A surface that mixes exposed hydrocarbon with polar and charged groups poses a difficult chemical problem: a binder has to cover the nonpolar parts while replacing the hydrogen bonds that buried polar atoms once made with water. The site considered here, on a GAF domain-containing protein from Actinomycetota, was of this kind, with helices, strands and loops all contributing.

Target sequence: MRGLQDPTERRHVVDMEVSVDNHPRILTEIDAILEGLLRETGASRVTLRQDVPGDYAFPVSHEALAPGVGSLREERTVDLRKQPVVRELQQGRQVIQPDTRAAFDDPAFQAMLATYGGLAAQIVTPVFSGERLAAIVSLHQLGEPREWTEDEVAACTAAASHVAAQL

The starting minibinder had 83 residues: MSEEEKLRRALIMAVVNQRFIKAGGKPSKKLIEKFKELVKKMKAKGSLMQEAYNDEKAMKKGEELVEEDPDAKEFLKELEKLS

Here is the predicted structure of the unmutated complex.
Amino acid sequence: MRGLQDPTERRHVVDMEVSVDNHPRILTEIDAILEGLLRETGASRVTLRQDVPGDYAFPVSHEALAPGVGSLREERTVDLRKQPVVRELQQGRQVIQPDTRAAFDDPAFQAMLATYGGLAAQIVTPVFSGERLAAIVSLHQLGEPREWTEDEVAACTAAASHVAAQL
Amino acid sequence: MSEEEKLRRALIMAVVNQRFIKAGGKPSKKLIEKFKELVKKMKAKGSLMQEAYNDEKAMKKGEELVEEDPDAKEFLKELEKLS
């Protein structure tokens, strides 16, 4: 019964409520992809940013967080269009940074690291629609630098491909 | 594995990874699993792949090497069907 996957009539996640303070959220396929990537890598945060024409560039639309990690959904001060990372992504280059503090000598990038809660290592993967950079999948490690394995790099690429299929 | 083979694998996988990213489209789950199998087989080091991305001559060499590696070539043929 594979053909039923989409119909969905709406993807539907059934959750049990544990307390009155917890309201189950409706999980999307994108949420599942990001949660899977977070779990597979043991990283601090995974974000999906999508290009919204005529808006502040690349707002966070989806996010998976390890316990205690701050959300970037409400962050509005970093202009992604000026970041050296985005220039690399537009060339189709995945950005792999085991130590973000040493990655770019660029003041806007250095200020962004502080805003992102001590971002110390990252893998950033572009999602294209034709020639357009349509979305950005970011894997964040906070606190300490981190050497990325080939499996972790590929996991980010695969997650970005799964995301592309849902956009 | 020799240093030459480590570099060869990193160049191949830098090209494969970049083409997979740039293809866009909506890859099937089977294609993504084939990609993961190729990654595990090649065992390319991420640091060497990053160096390749930043070196035009390295990427050009990688383009030649993917045509000589049967596993990478087969994956890229499947990927091309997306576009």

All structures and binding outcomes below were computed, and none was measured.

In the starting model, the binder's first helix placed Asn17 against the target's Gln94 and Thr157, and Ile21 against Gln94, Thr125, Pro126 and Phe128. Its second helix laid Ile32, Phe35 and Val39 along the target helix that carries Glu150 through His162, and its third reached the strand residue Ile96. Each design made one mutation in the parent sequence, meaning the best sequence found up to that point.

The first design introduced Y53Q in the binder's third helix, where the tyrosine had rested against the target's Ile96. Our calculations indicated that Y53Q favored complex formation. The glutamine gave up that contact and hydrogen-bonded to the backbone of the target's Gln94. A flexible amide probably suited the exposed backbone of this strand better than an aromatic ring did. Y53Q entered the parent sequence.

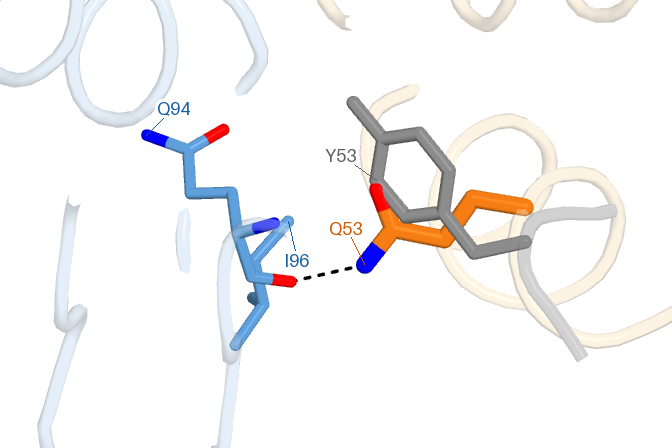
Y53Q with the target's Gln94 and Ile96; in the close-ups, the old side chain is gray, the new one orange and target residues blue. The close-ups each come from a single predicted structure, whose polar contacts are dashed; the text goes by what most predictions agree on, which may be fewer bonds.

The mutation F20L replaced a phenylalanine in the first helix that lay against the target's Thr157 and Ser161. The F20L form was predicted to grip the target far more tightly. Leucine touched only Thr157. Elsewhere, the binder's Val39 gained contact with the target's Glu150, while its Lys22 lost Gly92 and its Lys26 lost Ala165 and Leu167. The smaller side chain may have let the binder settle more comfortably against the target helix, even at the price of some peripheral contacts. F20L was carried forward.

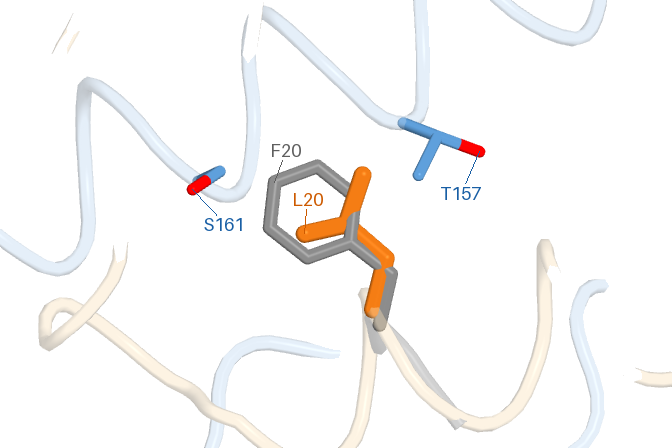
F20L with the target's Thr157 and Ser161.

Next, E51K reversed the charge of a third-helix glutamate that had no persistent contact with the target. The binder bearing E51K was predicted to perform like the parent sequence. The lysine found no partner either, so its charge presumably had little to act on, and Glu51 stayed.

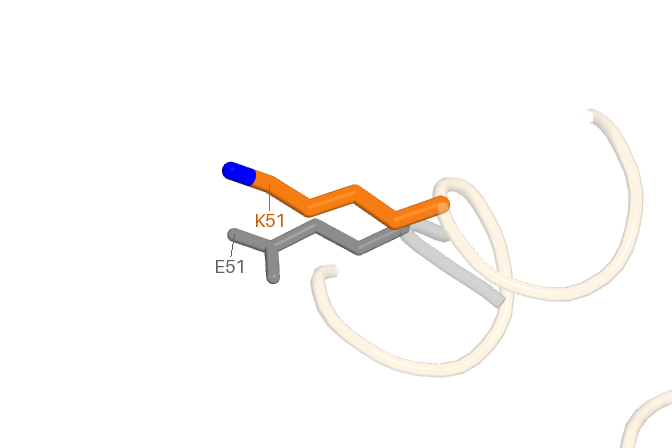
E51K, with no target residue near enough to be drawn.

In the same helix, S47N replaced a serine that grazed the target's Glu147. The computed binding outlook for S47N was neutral. Asparagine made no lasting contact, which suggested that the serine's marginal one had been worth little. The mutation was not kept.

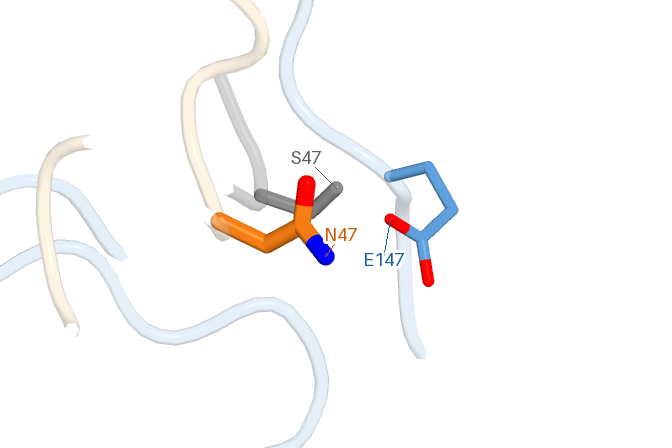
S47N with the target's Glu147.

The mutation A44V enlarged a loop alanine that only brushed the target's Glu150. For this variant, the predicted strength of binding persisted at about the parent's level. Valine touched Glu150 just as lightly, although the binder's Met49 now met the target's Val153. The added methyl groups apparently found little to bury against, and Ala44 remained.

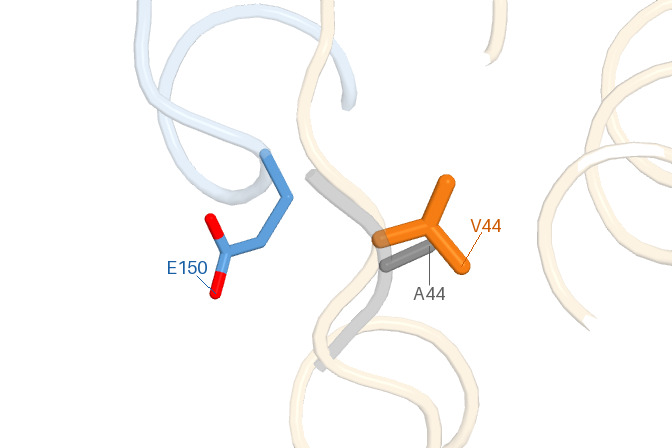
A44V with the target's Glu150.

With L20Y, tyrosine replaced the binder's leucine that sat against the target's Thr157. Our calculations indicated that L20Y strongly disfavored complex formation. Tyrosine reached both Thr157 and Ser161, as phenylalanine had. The binder's Lys26 and Pro27 gained contacts with the target's Ala165 and Ser161, but its Ile21 lost Phe128. Both aromatic residues thus fared much worse than leucine, which suggested that a ring here propped the binder in a less favorable position. Leu20 was retained.

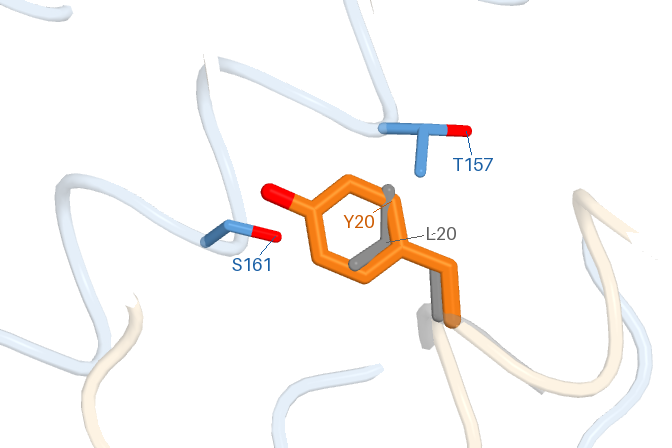
L20Y with the target's Thr157 and Ser161.

The design K22R altered a first-helix lysine that skimmed the target's Gln91, Gly92 and Phe128. The K22R form was expected to grip the target about as tightly as the parent sequence. Arginine hydrogen-bonded to the backbone of Gln91 and lay against Phe128. At the rim of an interface, such gains may only repay the cost of ordering a long side chain and displacing water. Lys22 stayed.

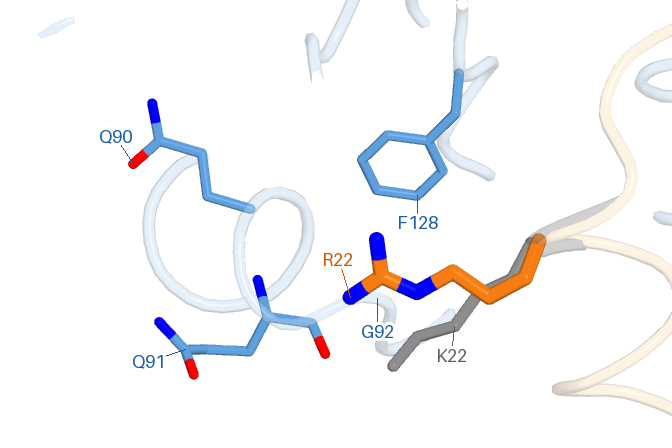
K22R with the target's Gln90, Gln91, Gly92 and Phe128.

In the second helix, V39L lengthened a valine that was nestled against the target's Glu150 and Ala154. The binder bearing V39L underperformed the parent sequence in the predictions. Leucine touched the same two residues, so the contacts alone did not explain the loss. Its branch point lies one carbon farther from the backbone, which may have put bulk where the target helix left little room. Val39 was kept.

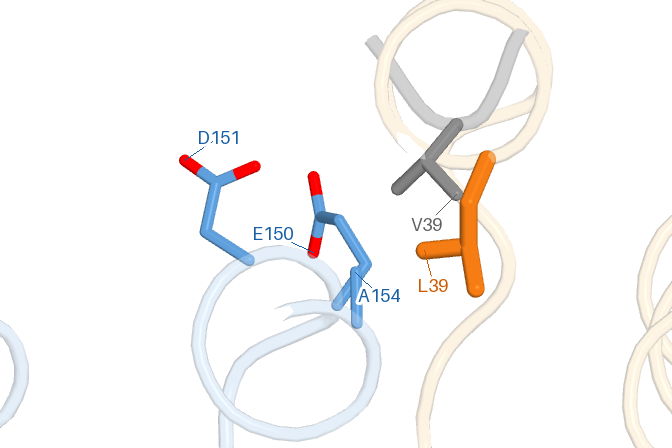
V39L with the target's Glu150, Asp151 and Ala154.

The mutation G46P fell at the beginning of the third helix, where glycine made only glancing contact with the target's Trp148 and Glu150. The computed binding outlook for G46P was positive. The proline ring fitted against the target's Thr149, Glu150 and Val153. The binder's Gln18 also gained a hydrogen bond to the backbone of Gly92, while its Ile32 lost contact with Ser161. Proline is well tolerated in the first turn of a helix, and here it probably both stiffened the backbone and supplied nonpolar surface that glycine lacked. G46P joined the parent sequence.

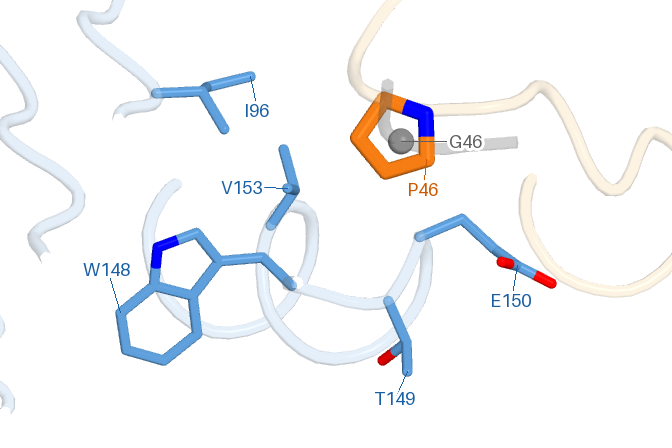
G46P with the target's Ile96, Trp148, Thr149, Glu150 and Val153.

The design K22E reversed the charge of the binder's Lys22, which in this parent lightly touched the target's Gly92 and Phe128. For the K22E variant, the predicted strength of binding held steady. Glutamate had no sustained contact, and the hydrogen bond from the binder's Gln18 to Gly92 disappeared. Since lysine, arginine and glutamate all fared alike, this position seemed to contribute little. The lysine was left in place.

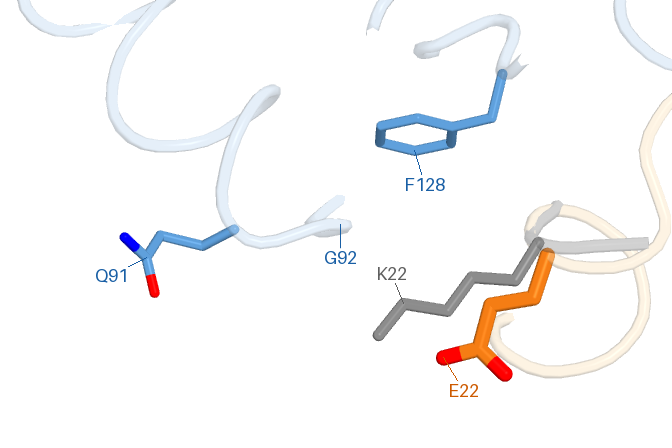
K22E with the target's Gln91, Gly92 and Phe128.

In the loop after the first helix, G24S added a side chain to a glycine whose backbone hydrogen-bonded to the target's Ser161. Our calculations indicated that G24S was neutral toward complex formation. Serine kept that bond and added one to the backbone of the target's Phe128, while the binder's Gln18 lost its bond to Gly92. The gain and loss may have canceled, and Gly24 remained.

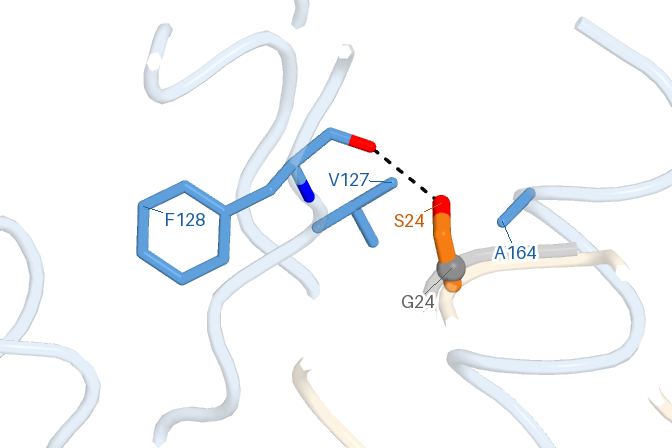
G24S with the target's Val127, Phe128 and Ala164.

The mutation V39I returned to the binder's valine beside the target's Glu150 and Ala154. The V39I form was modelled as gripping the target about as tightly as the parent. Isoleucine kept both contacts. Elsewhere, the binder's Lys29 met His162, its Ile32 met Ser161, and its Lys36 formed a salt bridge with the target's Glu40, with no net benefit. Isoleucine is the same size as leucine but branches at the beta carbon, as valine does, so shape probably mattered more than volume here. Val39 stayed.

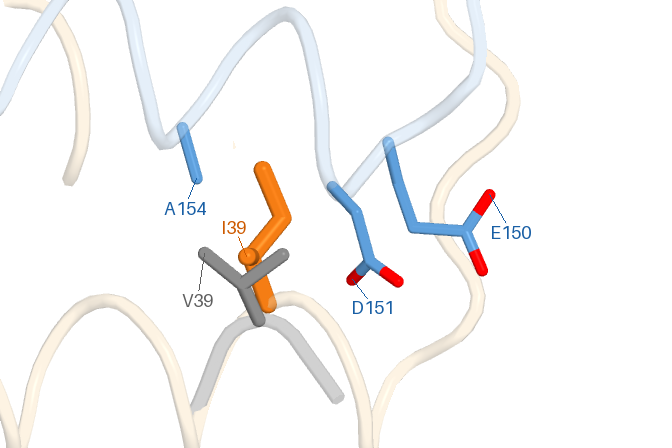
V39I with the target's Glu150, Asp151 and Ala154.

In the first helix, N17Y replaced an asparagine that hydrogen-bonded to the target's Gln94 and Thr157 and also rested on the latter. The binder bearing N17Y was predicted to perform much like the parent sequence. Tyrosine spread across Val153, Ala154 and Thr157 and hydrogen-bonded to the backbone of Ala154. The binder's Pro46 and Ile32 gained contacts with Ile96 and Ser161, but its Ile21 lost Gln94 and Thr125, and its Gln18 lost Gly92. Better coverage of the target helix seemed to be offset by poorer contact with the neighboring strands and loop. Asn17 was retained.

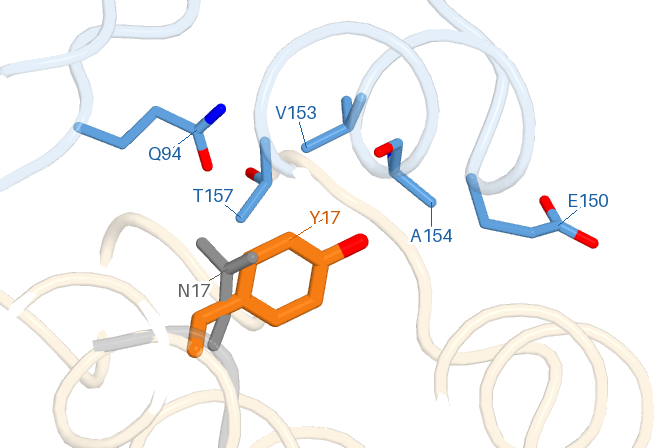
N17Y with the target's Gln94, Glu150, Val153, Ala154 and Thr157.

The design Q50N shortened a third-helix glutamine that lay against the target's Ile96. The predicted binding outlook for Q50N was neutral. Asparagine preserved the contact and hydrogen-bonded to the Ile96 backbone. Glutamine had made such a bond in the starting model, so either amide apparently could serve. Gln50 was kept.

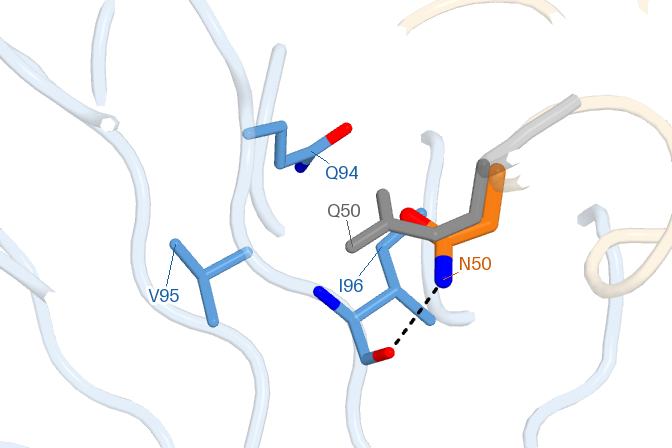
Q50N with the target's Gln94, Val95 and Ile96.

In the second helix, K29Q removed the charge from a lysine at the fringe of the target's His162. For this variant, the computed strength of binding was essentially unchanged. Glutamine touched His162 just as faintly, and the binder's Ile32 regained Ser161. The position probably faced mostly water, and Lys29 remained.

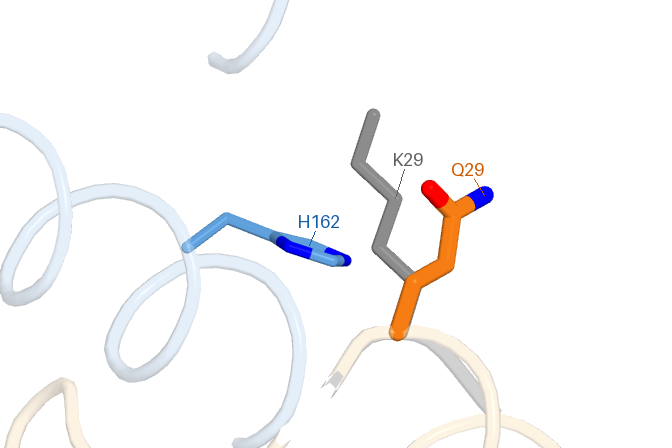
K29Q with the target's His162.

The mutation N54E put an acid in place of a third-helix asparagine that grazed the target's Glu88 and Arg93. Our calculations indicated that N54E neither favored nor disfavored complex formation. The new carboxylate lay close to the like charge of Glu88. Water, or the nearby Arg93, may have softened the repulsion. The mutation was not adopted.

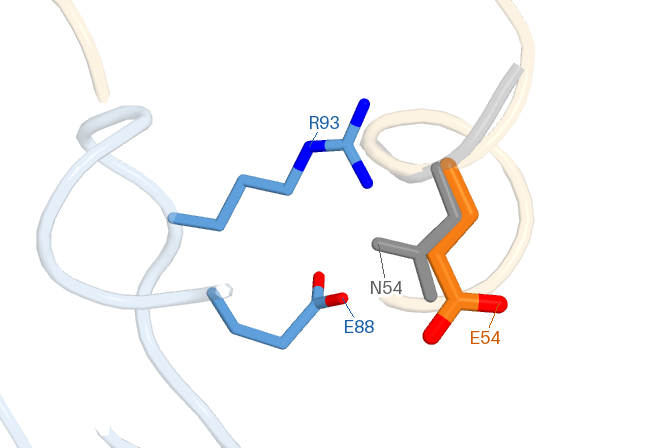
N54E with the target's Glu88 and Arg93.

The best design overall combined Y53Q, F20L and G46P. It was predicted to bind far better than the starting sequence, and its interface was modelled with confidence.

Final sequence: MSEEEKLRRALIMAVVNQRLIKAGGKPSKKLIEKFKELVKKMKAKPSLMQEAQNDEKAMKKGEELVEEDPDAKEFLKELEKLS

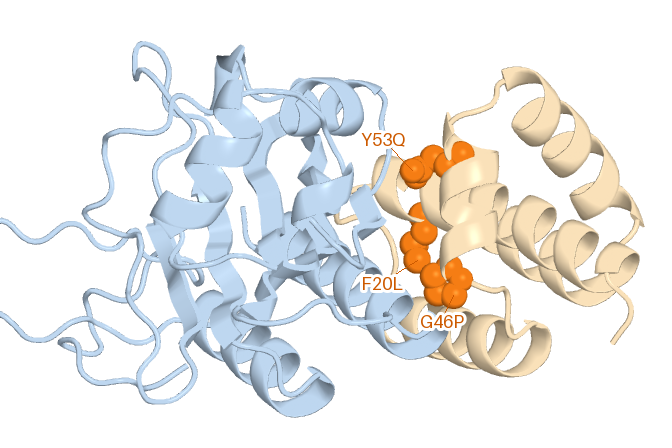
The whole final complex, with the target pale blue, the binder pale orange and the side chains that differ from the start as orange spheres.

Taken together, the predictions favored a close, compact fit along the target helix from Glu150 to His162. They preferred leucine at binder position 20 against Thr157, a beta-branched valine or isoleucine at 39 against Glu150 and Ala154, and proline at 46 against Thr149, Glu150 and Val153. The binder's Ile32 and Phe35 covered more of this helix, Ile21 covered the patch around Pro126 and Phe128, and Lys40 formed a salt bridge with Asp151, although none of these four was varied.

Along the target strand, the predictions favored glutamine at binder position 53, which bonded to the Gln94 backbone and in the final model also lay against Arg93. They accepted either amide at 50 beside Ile96, and either asparagine or tyrosine at 17. The substitutions tried at 22, 24, 29, 44, 47, 51 and 54 made little predicted difference, even when they added hydrogen bonds or reversed a charge. The choices to avoid, according to the predictions, were leucine at 39, tyrosine at 53, glycine at 46 and, above all, phenylalanine or tyrosine at 20.